The target is the phosphocarrier protein HPr from Corynebacterium: MATQHVHVGSKVGIHARPASVIAERASRFQEEILIELIDSPEPDNEPADASSTLMLMALGAGYGDEVTITSTNAVAVEQIAQLIAQDLSD

The starting binder is a nanobody (VHH) of 116 residues: EVQLVESGGGLVQPGRSLTLSCAASGFTVENDELGWYRQAPGKQRELVAAINTVGAHYADSVKGRFTISRDNAKNSIYLQMNSLRPEDTALYYCAAVFFATAELYWGQGTQVTVSS

A model of the two together, with the target as the first chain:
Amino acid sequence: MATQHVHVGSKVGIHARPASVIAERASRFQEEILIELIDSPEPDNEPADASSTLMLMALGAGYGDEVTITSTNAVAVEQIAQLIAQDLSD
Amino acid sequence: EVQLVESGGGLVQPGRSLTLSCAASGFTVENDELGWYRQAPGKQRELVAAINTVGAHYADSVKGRFTISRDNAKNSIYLQMNSLRPEDTALYYCAAVFFATAELYWGQGTQVTVSS
Repeated sequence: MATQHVHVGSKVGIHARPASVIAERASRFQEEILIELIDSPEPDNEPADASSTLMLMALGAGYGDEVTITSTNAVAVEQIAQLIAQDLSD
Repeated sequence: EVQLVESGGGLVQPGRSLTLSCAASGFTVENDELGWYRQAPGKQRELVAAINTVGAHYADSVKGRFTISRDNAKNSIYLQMNSLRPEDTALYYCAAVFFATAELYWGQGTQVTVSS
């Protein structure tokens, strides 16, 4: 089980376009990849399956927010963390 | 033209079932991601379920009770809602994301009311 923490680099947060980019990359891996917003103001905020654009958007992660990426595939964790840290707003 | 048209809402008693439908045009339910959101009075809109090429995804509050599905021939998605509770009362929206443009589209909503 591999885990990384990263700050959201997209200036719009994990909105539809960044979420779609992340979800497309995540769908290339067979292993489940979960993303969780650290210190969410919502007490029942749920981890998102990184292969779902809609679940990623539901995290409510804004620019600069910290998220945790978890998977049994360490390569997947690294690649998804790198995408989350980039500004994917365009 | 992009359209999402929901139907199937209504008033039902607790413990009963209801099926929502969303007919899509300008999308393909086979290739794009679609889902159901709901908004109860005084609350924020929340994701209930989503479906894409990878599979179906659910909010914890509805797992085991709700099932999202798609019918490619009718270009439609459905939400089967079993064991309905008063807390499920909300305006239910169909939503879709175009894969190519990442644009988010909404239907107008269908009301589900769970009350004695």

The site on HPr combines helical residues (A16, R17, S20, S27, T53, L54, M55, M57 and A58) with loop residues (E46, D49, S51 and S52). It offers a hydrophobic patch around L54 and M55, bordered by small hydroxyl-bearing and acidic side chains. Numbering is sequential along each chain and follows no antibody scheme. All structures here are predicted, and every effect on binding is computed from their interfaces rather than measured. Each round makes one mutation in the baseline, the best-ranked binder up to that point.

## Round 1: F99I

The CDR3 mutation F99I ranks about the same as the starting design. The phenylalanine rests against target E24, whereas the isoleucine makes no consistent contact with HPr. The contact with E24 therefore seems to contribute little, and the baseline keeps F99.

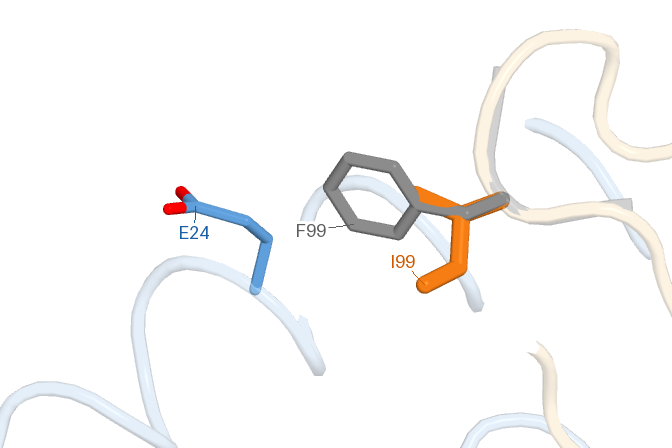
The F99I mutation, with the old side chain in gray, the new one in orange and target E24 in blue. These views use one predicted model apiece and draw its polar contacts as dashes; the text goes by what most predictions agree on, which may be fewer bonds.

## Round 2: F98L

With F98L, also in CDR3, the design ranks higher and becomes the baseline. Neither side chain is in regular contact with the target, so the contacts do not explain the gain. An indirect effect on the shape of the loop is possible.

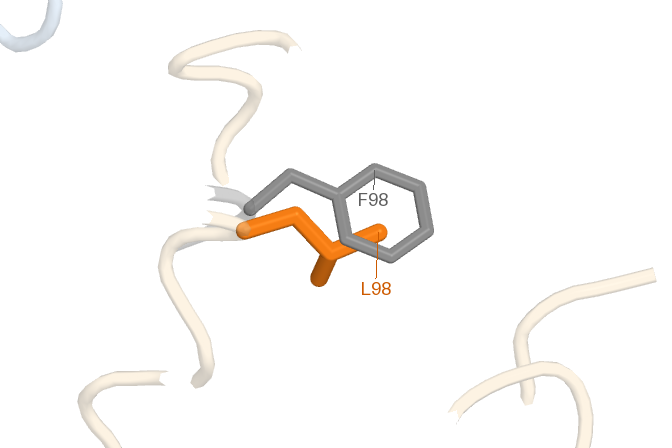
The F98L mutation, with no target residue near enough to be drawn.

## Round 3: F99Y

F99Y leaves the ranking essentially unchanged. The tyrosine lies against target E24 just as the phenylalanine does, and its hydroxyl adds no hydrogen bond to HPr. The mutation is not carried forward.

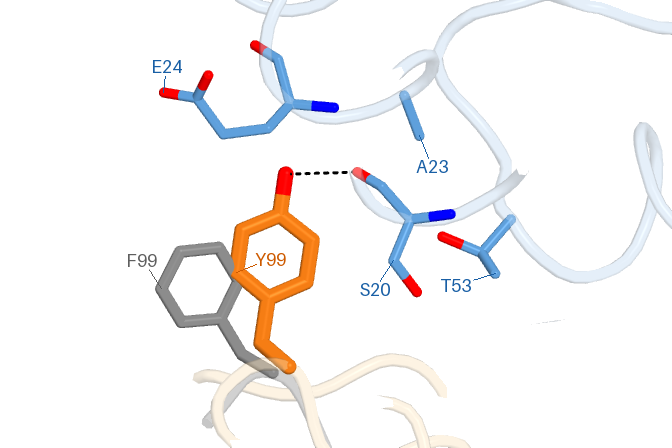
F99Y beside target S20, A23, E24 and T53.

## Round 4: E33Y

In CDR1, E33Y ranks far lower than the baseline. The glutamate fits against target S52, T53 and L54, hydrogen bonding to S52 and to the backbone of T53 and L54. With tyrosine, the complex cannot be modelled reliably. A carboxylate is well suited to accepting hydrogen bonds from neighbouring backbone amides, a role that a bulky phenol probably cannot fill.

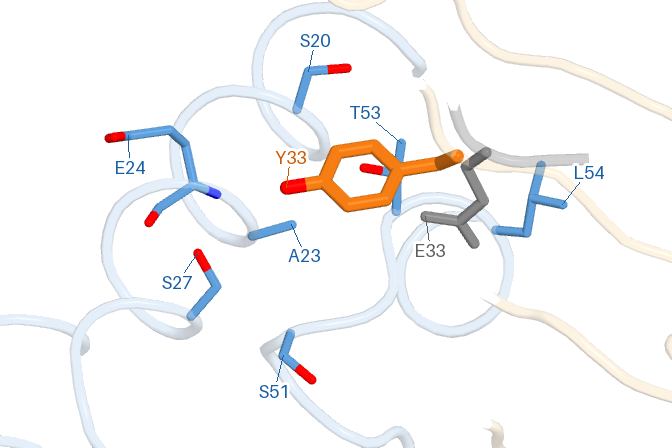
E33Y among target S20, A23, E24, S27, S51, T53 and L54.

## Round 5: N52E

The design carrying N52E in CDR2 ranks far worse. Binder N52 hydrogen bonds to the backbone of target S51, while the glutamate only grazes that residue. Binder V54 also loses its contacts with target S27 and S51. Glutamate is longer, is charged and lacks the amide's hydrogen bond donor, any of which could unseat this part of the loop.

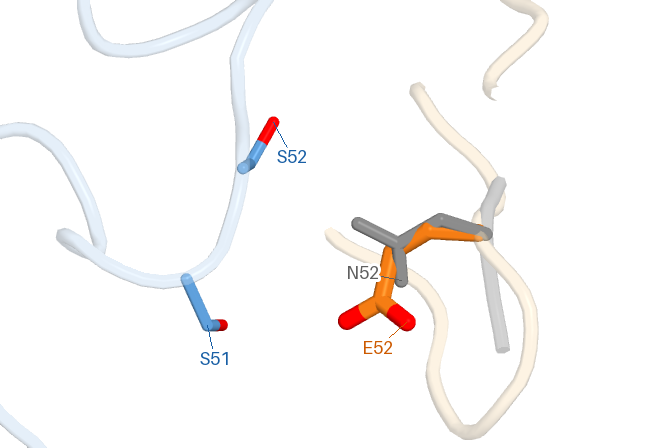
N52E next to target S51 and S52.

## Round 6: E33T

E33T ranks much lower than the baseline. The glutamate's hydrogen bonds to target S52, T53 and L54 give way to a prediction with no dependable binding geometry. Threonine is polar, but presumably too short to reach the same partners. Since both a larger and a smaller replacement fail, the position appears to need the reach and chemistry of glutamate.

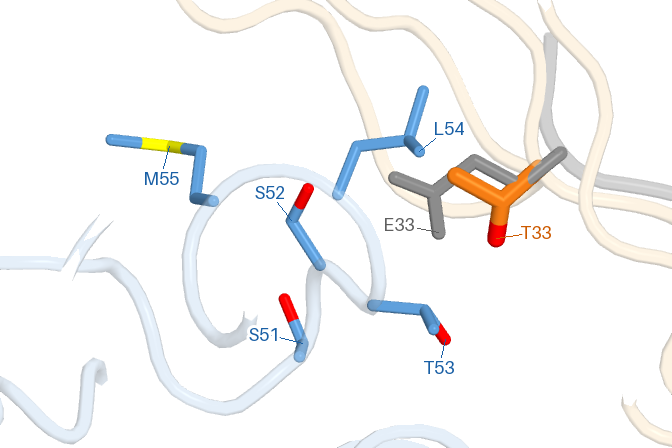
E33T with target residues S51 through M55.

## Round 7: A50V

Introducing A50V into CDR2 makes the design rank lower. Valine touches target L54 as alanine does, but other contacts disappear: binder L47 with target L54, binder V54 with target S27, and binder H57 with target S52. The space seems tight enough that extra bulk pushes the surrounding surfaces apart, and A50 stays.

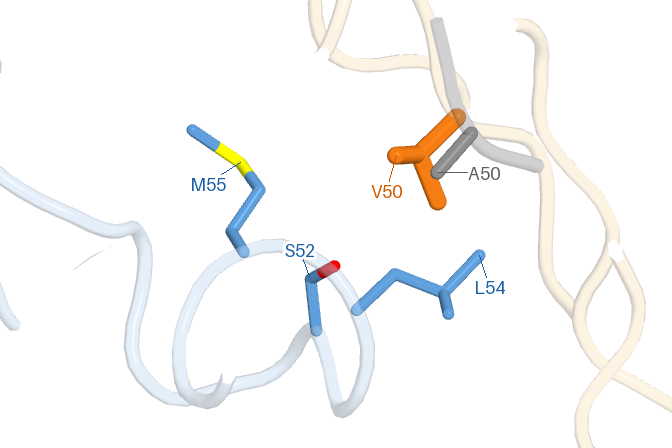
A50V facing target S52, L54 and M55.

## Round 8: G35Y

The CDR1 mutation G35Y ranks far worse. The glycine makes only glancing contact with target L54, and the tyrosine variant cannot be placed on HPr with confidence. A residue with little contact can still matter, in this case probably because its lack of a side chain leaves room for the target's leucine.

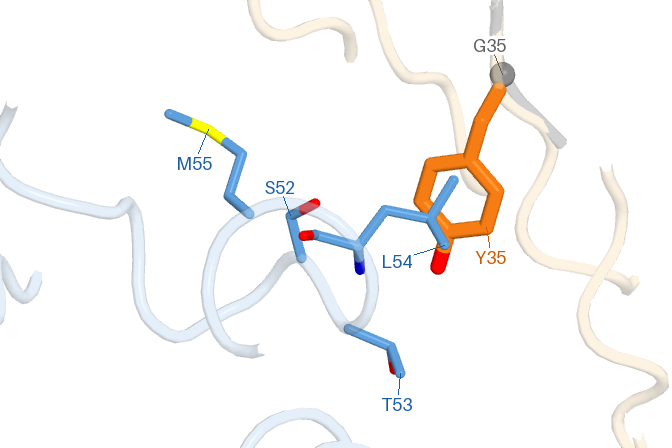
The G35Y variant laid onto the baseline's pose, with target S52, T53, L54 and M55.

## Round 9: H57Y

H57Y, in CDR2, ranks better and joins F98L in the baseline. Tyrosine covers the same target residues as histidine, namely D49, S52 and M55, while binder V54 loses contact with target S27. No new partner accounts for the gain, but the larger six-membered ring may sit more snugly against the methionine and the adjoining loop.

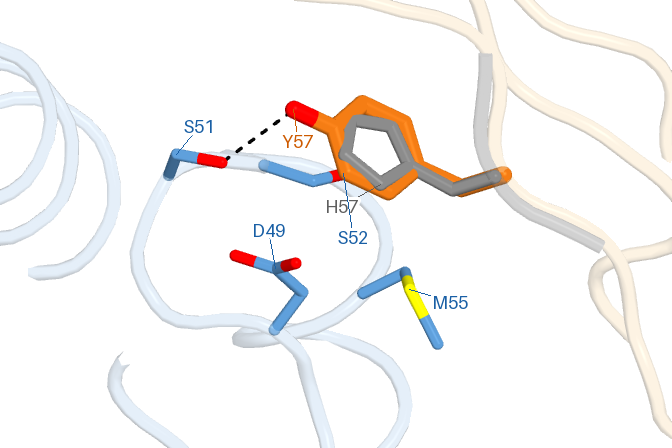
H57Y against target D49, S51, S52 and M55.

## Round 10: A50Q

With A50Q, the design ranks far lower. Glutamine retains the contact with target L54 and adds a hydrogen bond to target S52. Elsewhere, binder Y37 hydrogen bonds to the backbone of target L54, binder Y57 does so to target E46, and binder L104 meets target M57.

Against these gains, binder N52 loses its bond to the backbone of target S51, binder E33 its packing against target T53, and binder Y57 its contact with target D49. As with valine, a larger residue here seems to disturb the fit, and the new bonds do not compensate.

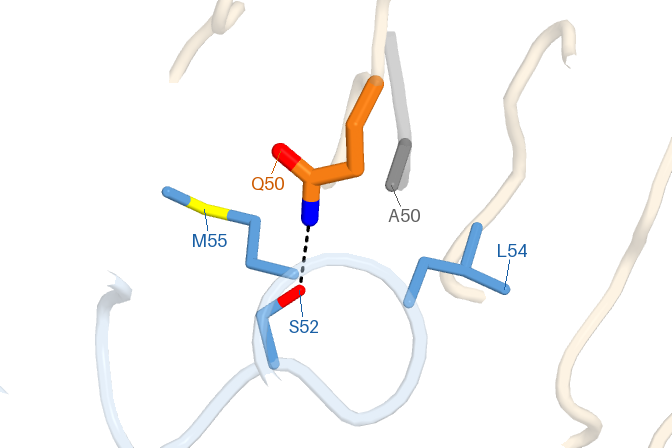
A50Q facing target S52, L54 and M55.

## Round 11: V97L

The CDR3 mutation V97L ranks higher and is carried forward. Valine contacts target T53 and L54, whereas leucine keeps only T53, and binder Y37 also parts from target L54. In exchange, binder F99 settles against target S20 and binder A102 against target A16. The benefit may thus come from how CDR3 as a whole meets that helix of HPr.

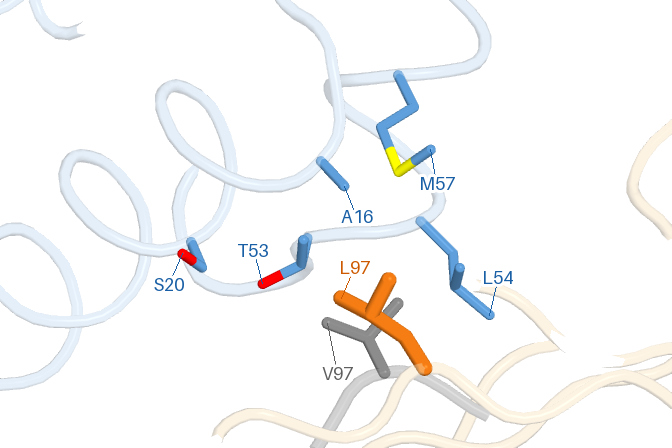
V97L among target A16, S20, T53, L54 and M57.

## Round 12: Y57R

Y57R ranks worse than the baseline. The tyrosine now lies across target D49, S51, S52 and M55. Arginine forms a salt bridge with D49 and a hydrogen bond to S51, but packs against only D49 and M55, and binder F99 loses target S20. Broad coverage by a ring appears to be worth more here than a complementary charge, perhaps because water competes for surface salt bridges.

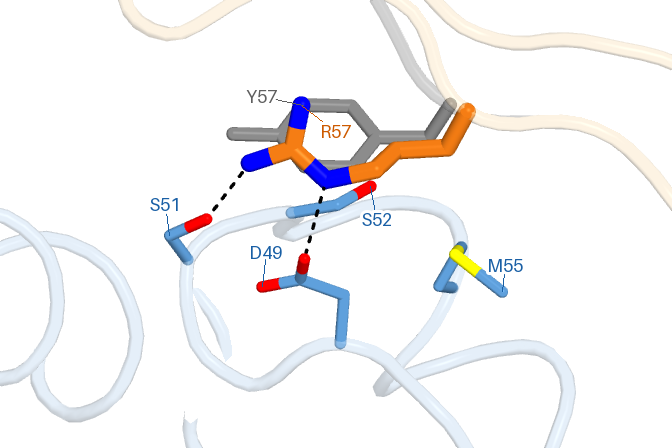
Y57R against target D49, S51, S52 and M55.

## Round 13: G35Y

Applied to the current baseline, G35Y again ranks far lower. Glycine still just brushes target L54, and tyrosine again yields no trustworthy model of the complex. The intervening mutations at binder positions 57 and 97 apparently open no room for a ring.

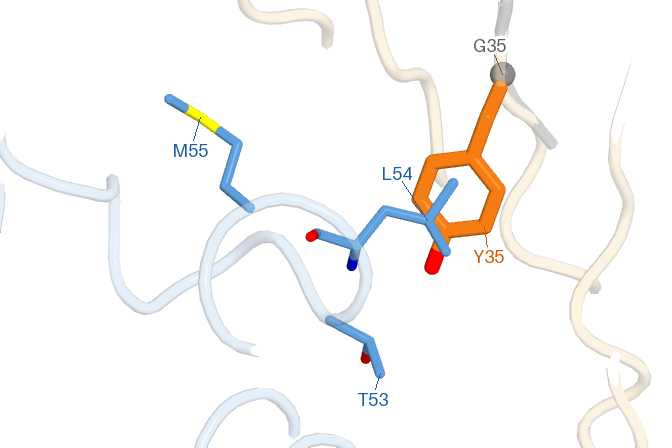
The G35Y variant laid onto the baseline's pose, with target T53, L54 and M55.

## Round 14: Y57F

Y57F ranks roughly level with the baseline, which keeps its tyrosine. Phenylalanine preserves the contacts with target D49, S51, S52 and M55, and binder V54 regains target S27 and S51. The hydroxyl seems dispensable, which points to the ring as the useful part.

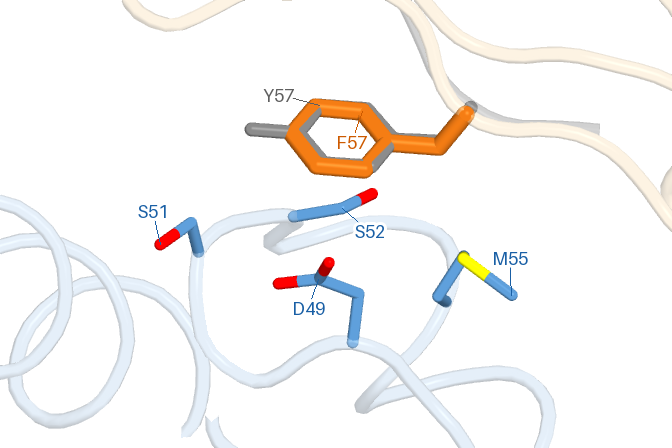
Y57F alongside target D49, S51, S52 and M55.

## Round 15: L97F

The ranking hardly moves with L97F, so leucine stays. Phenylalanine reaches beyond target T53 to A16, S20 and M57, and binder Y57 gains a hydrogen bond to target S51. There is evidently space for a larger hydrophobic side chain, although the wider contact brings no predicted gain in binding.

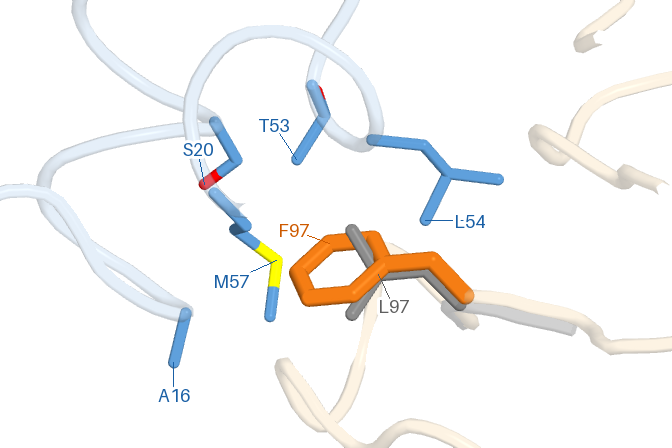
L97F among target A16, S20, T53, L54 and M57.

## Round 16: L97H

L97H ranks far worse. Where leucine touches only target T53, histidine contacts A16, T53 and M57 and hydrogen bonds to S20, T53 and the backbone of A16. Binder E33 gains a hydrogen bond to target T53, and binder Y57 trades packing against target S51 for a hydrogen bond. Because phenylalanine is tolerated, size is an unlikely cause. More plausibly, burying the polar imidazole costs more than its bonds return.

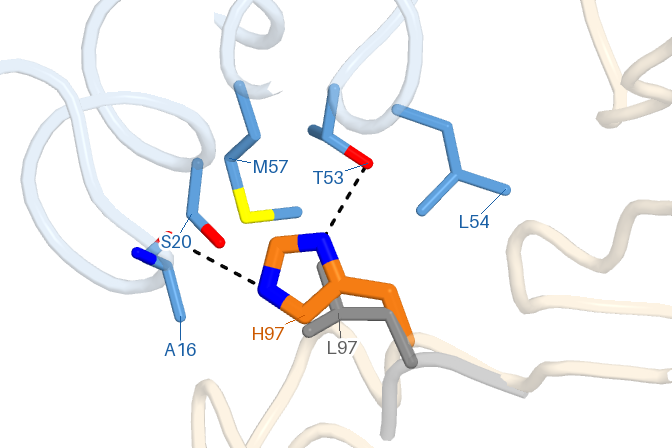
L97H with target A16, S20, T53, L54 and M57.

## Round 17: L104V

In CDR3, L104V ranks about even with the baseline and is not retained. Leucine only skims target L54 and M57, and valine only M57, while binder L97 picks up contacts with target A16 and L54. Position 104 seems peripheral enough to tolerate the shorter side chain.

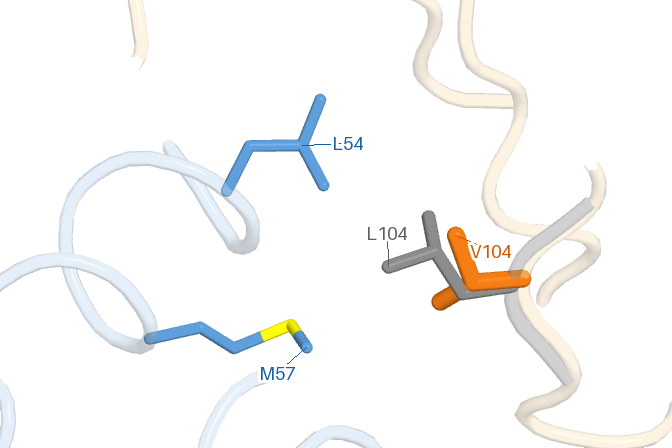
L104V near target L54 and M57.

## Round 18: Y57L

The Y57L variant ranks much lower. Tyrosine spans target D49, S51, S52 and M55, but with leucine the binder's placement becomes uncertain. Hydrophobicity alone thus appears insufficient: given the result for phenylalanine, this surface probably favors a flat aromatic face over a branched chain.

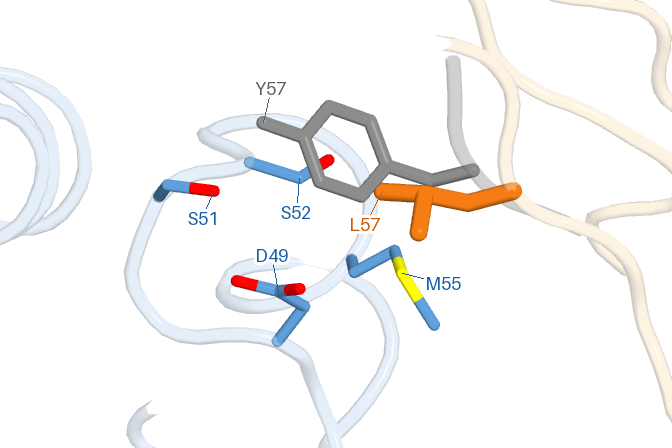
Y57L with target D49, S51, S52 and M55.

## Round 19: F99I

Made in the current baseline, F99I once more ranks about the same and is not kept. The phenylalanine now leans on target S20, whereas isoleucine scarcely reaches target T53. The ring's contact, whether with target E24 or S20, seems to carry little weight.

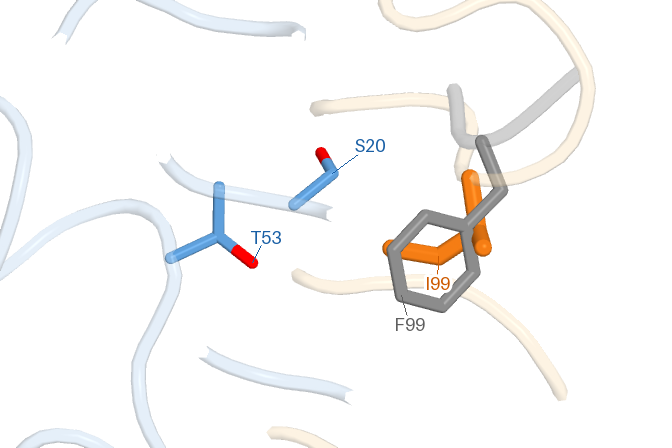
F99I near target S20 and T53.

## The resulting design and what the site favors

The best design overall is the baseline set in round 11, which carries H57Y, V97L and F98L. It ranks far higher than the start, and its interface is predicted with confidence.

Its sequence is: EVQLVESGGGLVQPGRSLTLSCAASGFTVENDELGWYRQAPGKQRELVAAINTVGAYYADSVKGRFTISRDNAKNSIYLQMNSLRPEDTALYYCAALLFATAELYWGQGTQVTVSS

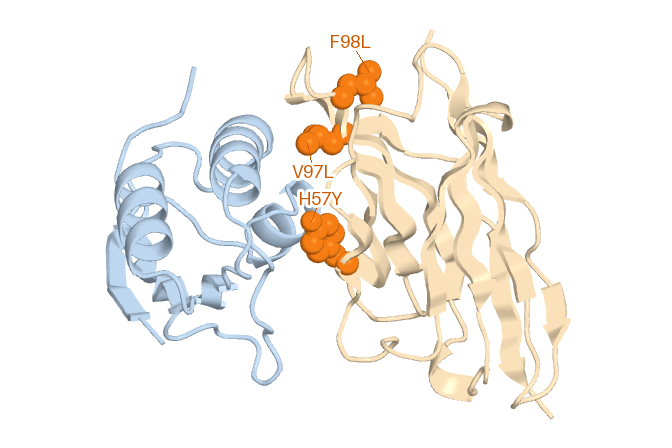
The whole final complex, with HPr in pale blue, the nanobody in pale orange and the side chains that differ from the start as orange spheres.

The predictions favor a binder that holds the HPr segment from S51 to L54 with precisely placed polar groups. Binder E33 hydrogen bonds to target S52 and the backbone of T53 and L54, and binder N52 to the backbone of target S51. Every replacement tried at these two positions ranks far lower. Beside them, target L54 appears to need room, which alanine at binder position 50 and glycine at 35 provide. Binder L47 lies against target L54, M55 and A58, binder D60 meets target E46, and binder A102 meets target A16 and R17, although no round tests their importance.

Around this core, the predictions favor tyrosine or phenylalanine at binder position 57, over target D49, S51, S52 and M55, and leucine or phenylalanine at 97, against target T53. Leucine is preferred to phenylalanine at 98 for reasons the contacts do not reveal, while 99 and 104 are indifferent to the substitutions tried. The changes to avoid are loss of the glutamate at 33 or the asparagine at 52, added bulk at 35 or 50, arginine or leucine at 57, and a polar ring at 97. Extra hydrogen bonds and salt bridges are a poor guide on their own, since A50Q, Y57R and L97H all add such interactions and all rank lower.